# Fitting an antibody to an acidic face of a bacterial HIT domain protein

A surface rich in carboxylates poses an awkward chemical problem. Acidic side chains are comfortable in water, so a binder that covers them has to compensate with polar partners or with enough nonpolar contact nearby. The target here, a bacterial HIT domain-containing protein, presented such a surface to an antibody Fv.

Target sequence: MAIDVNNPCLFCNLPKNLPIQAENDLAFAVYDGFPVSPAHVLVIPKRHVANYFDLTSDELAAIQDLLVIMKKQVDEKFHPDGYNVGVNVGEPAGQSVFHVHVHLIPRYKGDVANPRGGVRGVIPSKQKY

Starting Fv: VH: QVQLVQSGAEVKKPGASVKVSCKASGYNFLLRFIHWVRQAPGQGLEWVGWISGGSGKTFYAQKFRGRVTMTRDTSISTAYMELSRLRSDDTAVYYCARRGIVGGPPVRGFAPWGRGTLVTVSS VL: QAVLTQPPSVSGAPGQRVTISCTGSSSNIGAGFGVHWYQQLPGTAPKLLIYENNQRPSGVPDRFSGSKSGTSASLAITGLQAEDEADYYCQSTDISTPASVFGGGTQLTVL

Backbone model:
């Protein structure tokens, strides 16, 4: 199915005030409109596809290429001390826009008191180990 | 202008390997995939695989897995395809092609194509 | 066997209209992937003629047009000219192999 221009999906119909930061033939990157840290990036396939596991191999490679490019740009401008990379797949995992978006979240020393565990914190009582 | 310049024709014996190059210019090599497509004499187009210019990740058609290796050198914007254990039915023109259209909507079509590299495998 | 099915040949007289079909399946054209068309003149590399079903790259005459419906696509050539004698390939993407898939090619003869 071709992409439907009448589709109300946010990522299929980006507002003009959300400028694209990097783009290749299958994916694009934007800064998150509601960032959790300075320079929080979303990398998004151009095709309307809801589930990360339904991405094609070339879409996965295109997304990875932009993650690397955006990391370099963010490193140069914001100098973060680390990153979390993640994706929410399905409503039970907190997906609220059903178009794949991969989070690149810059981390800065001291932004939380106890960062150990990282992405384990999606279940807060289990973050520490 | 976007160009893909391929290495010259090769003649090989069965069992040998061949490495074809594809030098890209006129666009940001790191943002695009290079696909390899071959065409045996009198036959149609057969997709071989792709390589990402940026990461160097590859994906090969099942028929070629185990015999094909695609690499790239970002410092000279060049992609390579190496095919090993050549057989007479590997005789074909091997094309490189860039995926996507500059300045257009997101597509999986190919433009431009290299002019092709004839690989002849004969005993 | 080519994944996309094209007639092996079509013919037409100068000035006439010809069409070339491209039949796919629910895993490629029917899954919403765009259809692209290539012209291959004898002894040359393929050249992109139509992309994303119905879009023409700069420099392609408007007598070439494309369409898509369901699991099939069509290339139309109006005002047929001798220089249009070539092989034509359709191409799309298949979700099951995320590979590029080609039609078997159609040889157009101008009579």
């Amino acid at each position: 199915m071709a992409i439907d221009v009448n589709n109300p999906c946010l990522f299929c119909n980006l507002p003009k005030n959300l400028p694209i930061q990097a783009e290749n033939d299958l994916a694009f990157a934007v800064y998150d409109g509601f960032p959790v840290s300075p320079a929080h990036v979303l990398v998004i396939p151009k095709r309307h596809v809801a589930n990360y596991f339904d991405l094609t191999s070339d879409e996965l490679a295109a997304i990875q290429d932009l993650l690397v490019i955006m990391k370099k740009q963010v490193d140069e401008k914001f100098h973060p001390d680390g990153y979390n990379v993640g994706v929410n797949v399905g409503e039970p995992a907190g997906q609220s826009v059903f178009h794949v978006h991969v989070h690149l979240i810059p981390r800065y020393k001291g932004d939380v008191a106890n960062p150990r565990g990282g992405v384990r914190g999606v279940i807060p009582s289990k973050q520490k180990y | 202008q976007v160009q893909l310049v391929q290495s010259g024709a090769e003649v090989k014996k069965p069992g040998a390997s061949v490495k074809v190059s594809c030098k890209a210019s006129g666009y940001n090599f790191l943002l695009r995939f290079i696909h390899w497509v071959r065409q045996a004499p009198g036959q149609g187009l057969e997709w071989v695989g792709w390589i990402s210019g940026g990461s160097g990740k590859t994906f090969y058609a099942q028929k070629f897995r185990g015999r094909v290796t695609m690499t790239r050198d970002t410092s000279i914007s060049t992609a390579y395809m190496e095919l090993s254990r050549l057989r007479s039915d590997d005789t074909a023109v091997y094309y490189c092609a860039r995926r996507g259209i500059v300045g257009g909507p997101p597509v999986r079509g190919f433009a431009p194509w290299g002019r092709g590299t004839l690989v002849t495998v004969s005993s | 066997q080519a994944v996309l099915t094209q007639p092996p040949s079509v013919s037409g007289a100068p000035g006439q209209r010809v069409t070339i079909s491209c039949t796919g399946s629910s895993s490629n054209i029917g899954a919403g992937f765009g259809v692209h068309w290539y012209q291959q003149l004898p002894g040359t590399a393929p050249k992109l003629l139509i992309y994303e079903n119905n879009q023409r790259p700069s420099g392609v005459p408007d007598r070439f047009s494309g369409s898509k419906s369901g699991t099939s696509a069509s290339l139309a050539i109006t005002g047929l000219q001798a220089e249009d004698e070539a092989d034509y390939y359709c191409q799309s993407t298949d979700i099951s192999t995320p590979a590029s898939v080609f039609g078997g090619g159609t040889q157009l003869t101008v009579l």

All structures and outcomes were computed rather than measured, with each effect drawn from a comparison of predicted interfaces. HC and LC mark the antibody's heavy and light chains, and residues without a prefix belong to the target. Numbering is sequential along each chain and follows no antibody scheme. Each candidate was built on and compared with the reference, meaning the best design up to that point.

## The stretch from target Thr56 to Asp65

The predicted effect of the first mutation, HC Trp50Tyr, was weaker binding. In CDR-H2, the tryptophan had rested against Ser57, Asp58 and Ala61 on a target helix. The tyrosine candidate could not be placed reliably, so its contacts were unknown, but a smaller ring may have covered this stretch less well. The starting design remained the reference.

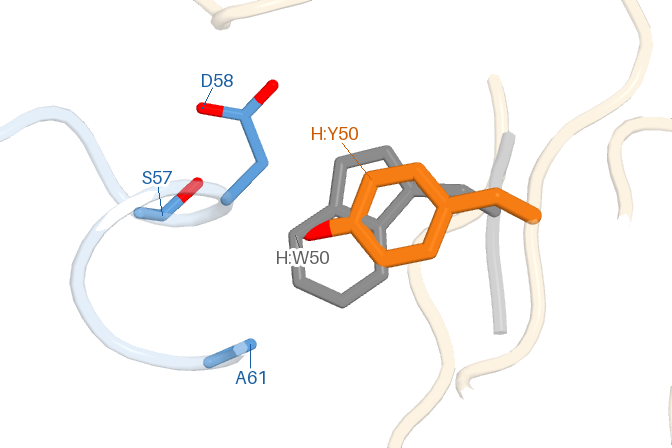
HC Trp50Tyr beside target Ser57, Asp58 and Ala61, with the old side chain in gray, the new one in orange and target residues in blue. Here and below, any dashes link polar atoms that lie close in one sampled model; the text counts only contacts that most of the models share.

With LC Pro98Leu, the binder was expected to bind less tightly. This CDR-L3 proline had leaned on Thr56, and its replacement left no dependable model of the complex. Leucine is bulkier and frees the backbone from proline's ring, and either change could have disturbed the fit. The mutation was dropped.

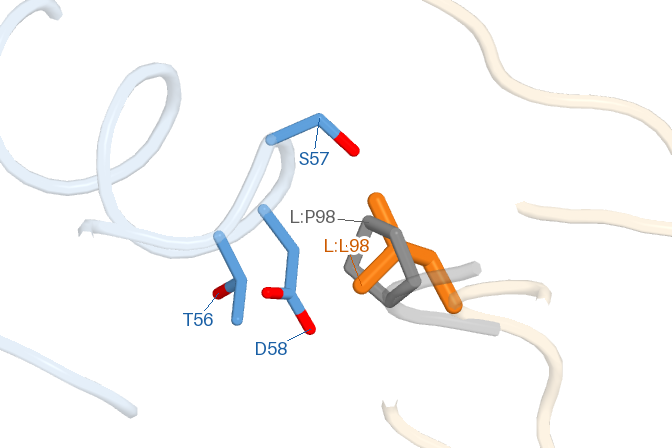
LC Pro98Leu near target Thr56, Ser57 and Asp58.

Predicted affinity for HC Phe33Leu plus LC Gly32Tyr declined from the reference. HC Phe33, in CDR-H1, had covered Asp58, Ala61 and Ala62, whereas LC Gly32, in CDR-L1, had made no consistent contact. The candidate's binding mode was uncertain. Losing a flat ring over the small alanines was a plausible cause, though the added tyrosine could also have interfered. Neither mutation was kept.

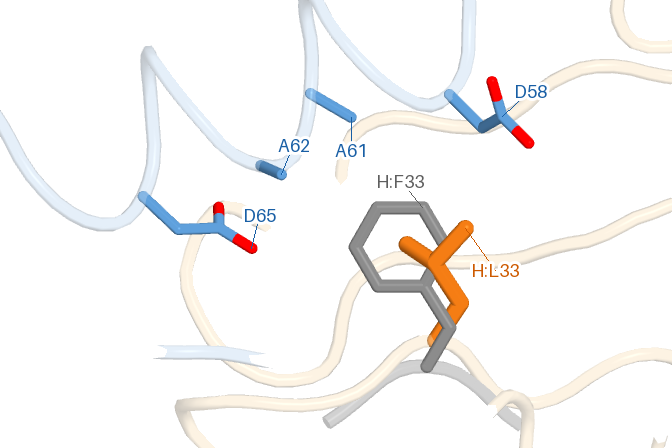
HC Phe33Leu with target Asp58, Ala61, Ala62 and Asp65.

Combining HC Ser52His with HC Arg108Leu was predicted to weaken binding, and the pair was set aside. The CDR-H2 serine had hydrogen-bonded to Asp65. The CDR-H3 arginine had touched Leu26, hydrogen-bonded to Thr56 and formed salt bridges with Asp58 and Glu59. No trustworthy arrangement emerged for the candidate. Leucine could not supply those polar interactions and histidine might have crowded the serine's site, but their effects could not be separated.

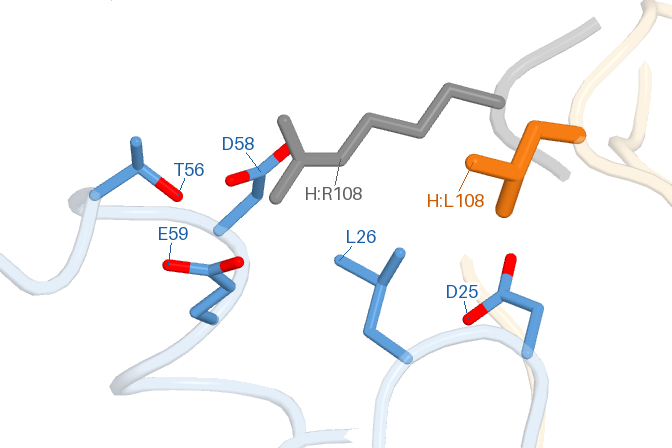
HC Arg108Leu laid onto the earlier design's pose, with target Leu26, Thr56, Asp58 and Glu59.

## The nonpolar patch at target Val68 and Ile69

With HC Gly54Phe, the binder was expected to bind far more tightly. The CDR-H2 glycine had only grazed Asp65, while phenylalanine lay against Asp65, Val68 and Ile69. Burying those aliphatic side chains under a ring probably drove the gain.

The binder also shifted. HC Leu31 gained a backbone-to-backbone hydrogen bond with Asp25, LC Phe33 met Thr56, and HC Ser55 lost its backbone hydrogen bond to Asp65. This candidate became the reference.

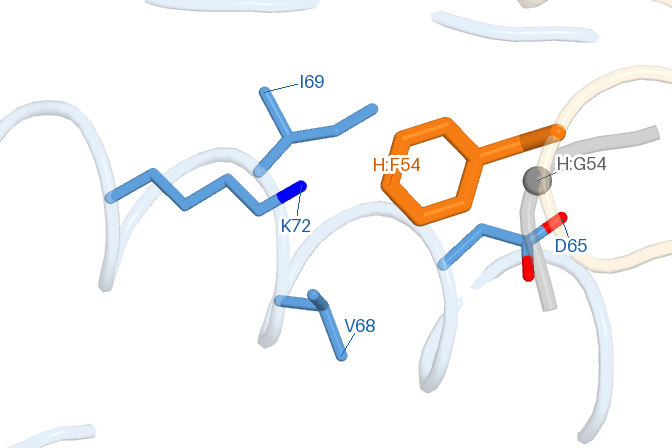
HC Gly54Phe with target Asp65, Val68, Ile69 and Lys72.

## CDR-H3, the light chain and the target's loops

For HC Arg99Gly with LC Phe33Ser, computed affinity fell far below the reference. In CDR-H3, the arginine had contacted Leu26 and formed salt bridges with Asp25 and Asp58. In CDR-L1, the phenylalanine had rested on Arg47 and Thr56. The candidate had no convincing placement, perhaps because so much side-chain surface vanished at once, and it was discarded.

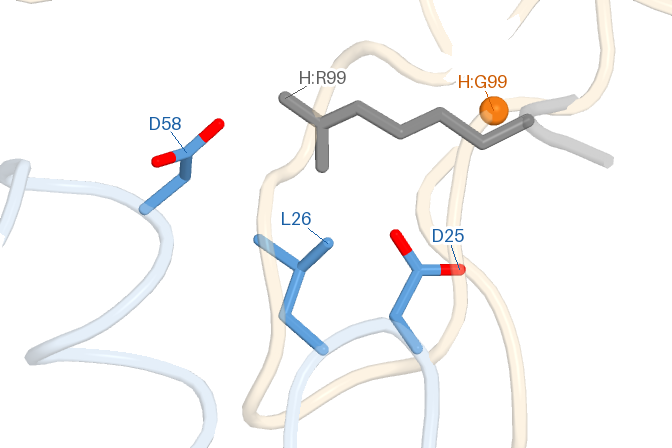
HC Arg99Gly laid onto the earlier design's pose, with target Asp25, Leu26 and Asp58.

The predicted effect of HC Pro106Ala with LC Pro98Asp was stronger binding, and both entered the reference. HC Pro106, in CDR-H3, had contacted Asp25 and Lys46, while alanine only brushed Lys46. LC Pro98 had by now been only skimming Ser57, but aspartate sat against it and hydrogen-bonded to its backbone and side chain. Those bonds may have outweighed repulsion from nearby Asp58, and the leucine tried earlier could not have made them.

Elsewhere, HC Phe59 gained contact with Ser57, and HC Val107 with Leu26 and Lys46. HC Leu31 lost its backbone bond to Asp25, and HC Arg99 lost its salt bridges. Neither mutation could be credited alone.

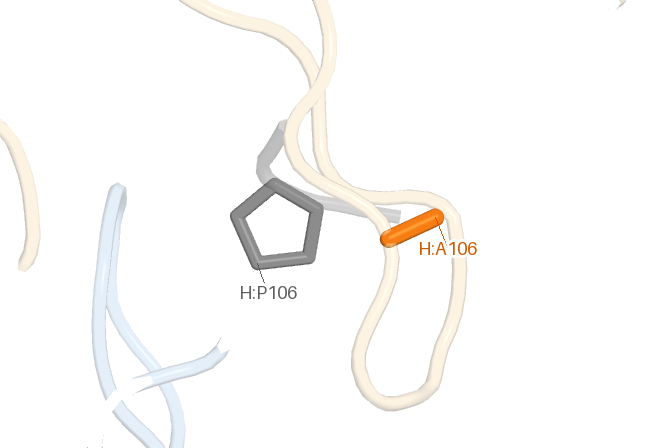
HC Pro106Ala with the old binder laid onto the new pose and no target residue close enough to draw.

With HC Ile101Leu and LC Ile95Arg, the binder was expected to hold more tightly. HC Ile101, in CDR-H3, had touched Glu23, whereas leucine found no lasting partner. In CDR-L3, LC Ile95 had scarcely reached Asp54 and Thr56, but arginine settled against them and hydrogen-bonded to the backbone of Asp54 and Leu55. A long hydrogen-bond donor suits exposed loop carbonyls, making arginine the likelier contributor, although it was not introduced alone. Both mutations were carried forward.

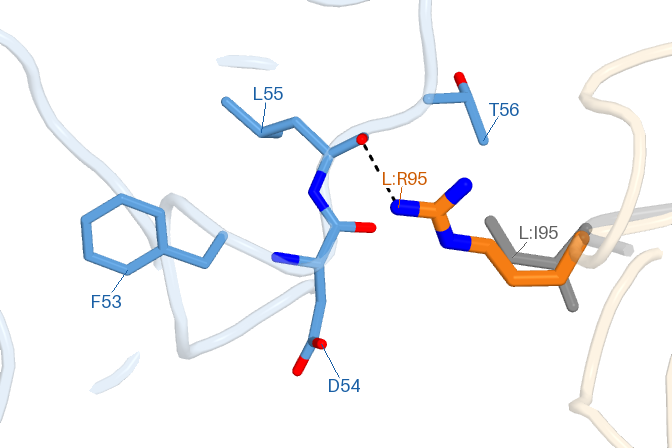
LC Ile95Arg with target Phe53, Asp54, Leu55 and Thr56.

## Around target Thr56, Asp58 and Ala61

Predicted affinity for HC Trp50Lys with HC Arg99His dropped steeply, leaving the reference unchanged. Lysine formed a salt bridge with Asp58 but gave up tryptophan's contact with Ala61. Histidine retained Asp25 but lost Leu26. Although HC Phe59 picked up Asp58, HC Phe33 lost Ala61 and Ala62, and LC Arg95 lost its bond to the Asp54 backbone. The new charge pair apparently could not make up for the poorer fit.

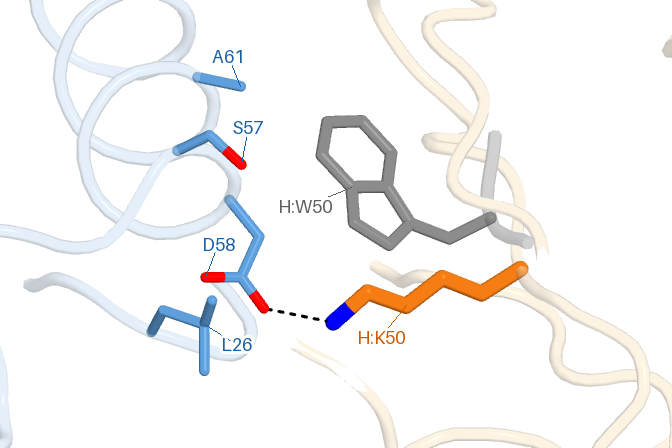
HC Trp50Lys with target Leu26, Ser57, Asp58 and Ala61.

Pairing HC Trp50Lys with LC Arg95Trp was predicted to make binding much weaker, and neither was retained. Lysine again traded Ala61 contact for an Asp58 salt bridge. LC Trp95 merely grazed Thr56, without arginine's bonds to the loop backbone. HC Phe59 gained Asp58 and Ala61, but HC Phe33 came away from Asp58, Ala61 and Ala62, and LC Asp98 lay near the like charge of Asp58. Both lysine candidates thus loosened HC Phe33, suggesting that HC Trp50 helped seat that ring.

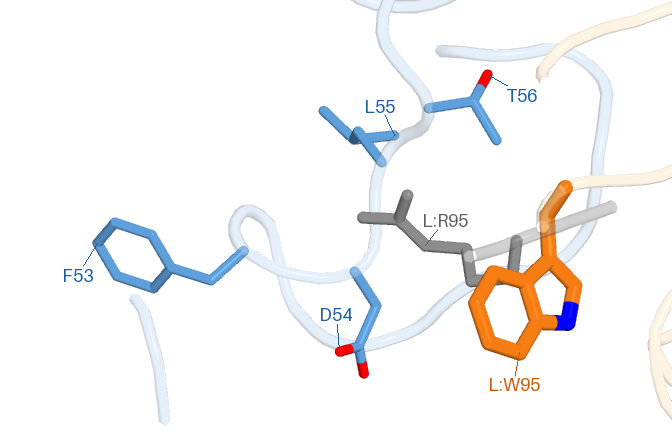
LC Arg95Trp with target Phe53, Asp54, Leu55 and Thr56.

With HC Ser52Ile and LC Phe33Leu, the binder was expected to bind about as tightly as before. Isoleucine replaced the hydrogen bond to Asp65 with packing against Ala62 and Asp65, while leucine kept Arg47 but lost Thr56. HC Phe33 exchanged Ala61 for Leu26, HC Trp50 reached Ser57, and HC Ser55 regained its backbone bond to Asp65. Gains and losses may have cancelled, and the reference stood.

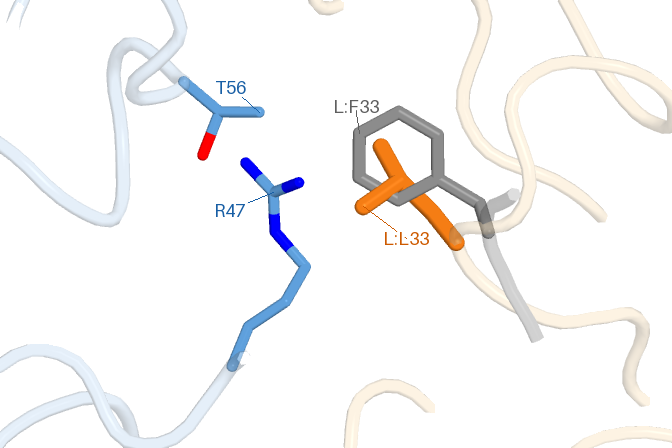
LC Phe33Leu with target Arg47 and Thr56.

## The target's Asp25 loop and the neighboring helix

Computed affinity for HC Phe33Asn with LC Asp98Ala showed a large decline, so both were left behind. The phenylalanine had spanned Asp25, Asp58, Ala61 and Ala62, with its backbone bonded to Asp25. The aspartate had touched Thr56 and hydrogen-bonded to Ser57. New contacts could not be assigned reliably, but removing an aromatic face together with a polar anchor was a reasonable explanation.

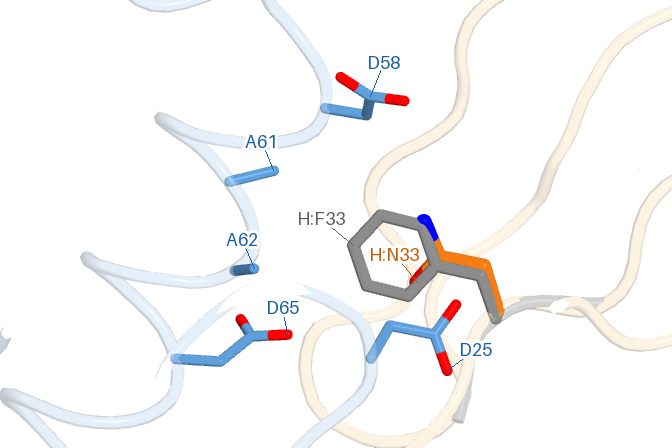
HC Phe33Asn laid onto the earlier design's pose, with target Asp25, Asp58, Ala61 and Ala62.

The predicted effect of HC Ser52Lys with HC Arg99Phe was much weaker binding, and the reference was kept. Serine had bonded to Asp65, and arginine had lain along Asp25 and Leu26. The candidate's geometry was unresolved. Lysine may have been too long for its site despite its favorable charge, and phenylalanine may have been a poor neighbor for Asp25.

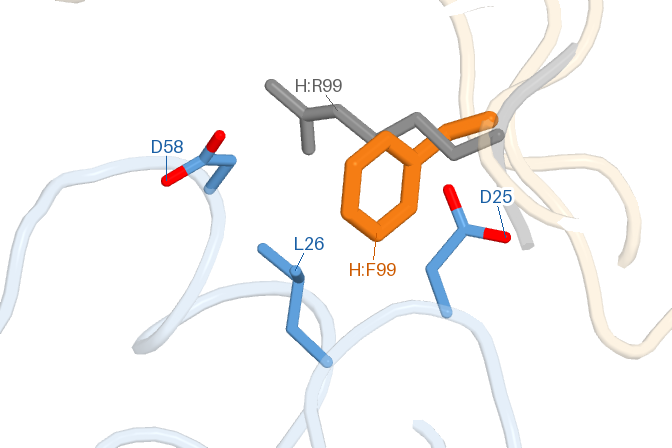
HC Arg99Phe laid onto the earlier design's pose, with target Asp25, Leu26 and Asp58.

With HC Phe59Arg and HC Arg99Ser, the binder was expected to bind far less tightly. The pair removed a CDR-H2 ring from Ser57 and shortened the side chain that had reached Asp25 and Leu26. Lost packing was a possible cause, but there was no credible complex to confirm it. This candidate was also dropped.

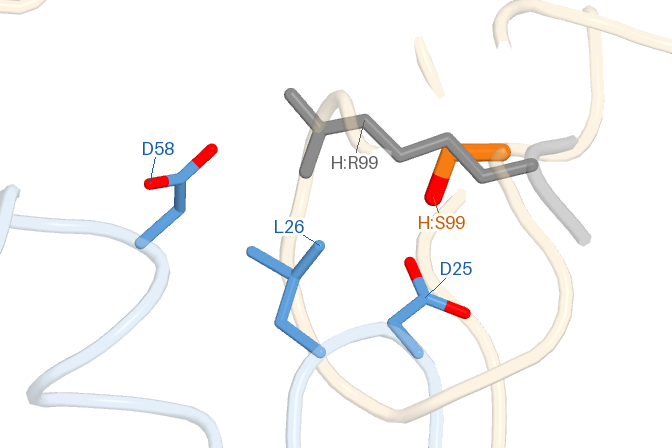
HC Arg99Ser laid onto the earlier design's pose, with target Asp25, Leu26 and Asp58.

Predicted affinity for HC Trp50Tyr with HC Phe54Ser fell below the reference. Tyrosine held Asp58 but missed Ala61. Serine hydrogen-bonded to Asp65 but gave up Val68 and Ile69, and LC Arg95 lost its bond to the Asp54 backbone. Reduced nonpolar coverage was the probable cause, consistent with the earlier single mutations at both positions. Neither change was adopted.

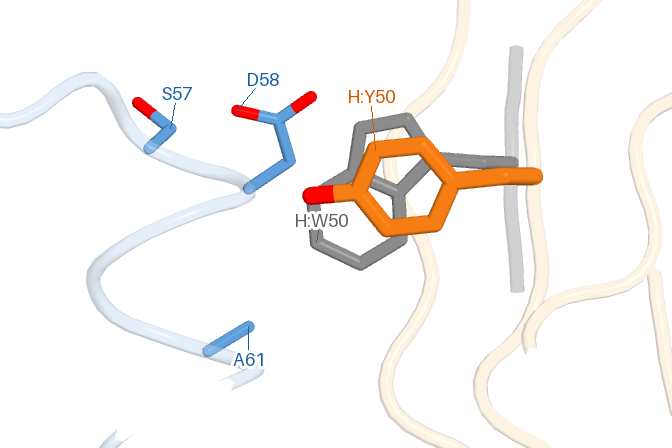
HC Trp50Tyr with target Ser57, Asp58 and Ala61.

## The interface as a whole

The best design carried HC Gly54Phe, HC Ile101Leu, HC Pro106Ala, LC Ile95Arg and LC Pro98Asp. It was predicted to bind far better than the start, and its interface was modelled with confidence.

Final Fv: VH: QVQLVQSGAEVKKPGASVKVSCKASGYNFLLRFIHWVRQAPGQGLEWVGWISGFSGKTFYAQKFRGRVTMTRDTSISTAYMELSRLRSDDTAVYYCARRGLVGGPAVRGFAPWGRGTLVTVSS VL: QAVLTQPPSVSGAPGQRVTISCTGSSSNIGAGFGVHWYQQLPGTAPKLLIYENNQRPSGVPDRFSGSKSGTSASLAITGLQAEDEADYYCQSTDRSTDASVFGGGTQLTVL

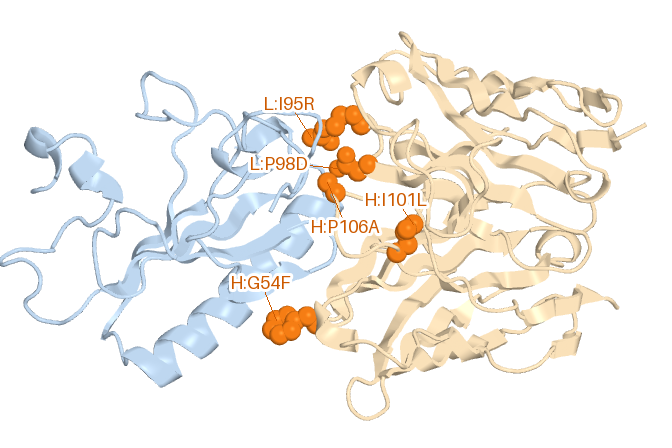
The whole final complex, with the target in pale blue, the binder in pale orange and side chains that differ from the start as orange spheres.

The predictions favored broad aromatic side chains along the target helix. The clearest cases, each backed by a single mutation, were HC Phe54 over Val68 and Ile69 and HC Trp50 over Asp58 and Ala61. Paired mutations also supported keeping HC Phe33 over Ala61 and Ala62 and, more tentatively, HC Phe59 at Ser57.

Around those rings, they favored polar groups that reached the target's backbone: a long donor at LC Arg95 for Asp54 and Leu55, and a short acceptor at LC Asp98 for Ser57. HC Arg99 appeared worth keeping beside Asp25 and Leu26 even without its salt bridges, since every candidate replacing it fared far worse, though each carried a second mutation. HC Ser52 and LC Phe33 allowed some latitude, jointly accepting isoleucine and leucine.

The changes to avoid, on these predictions, were shrinking the helix-facing rings, removing side chains that bonded to the target's backbone, and adding positive charge at the expense of packing simply because the site was acidic.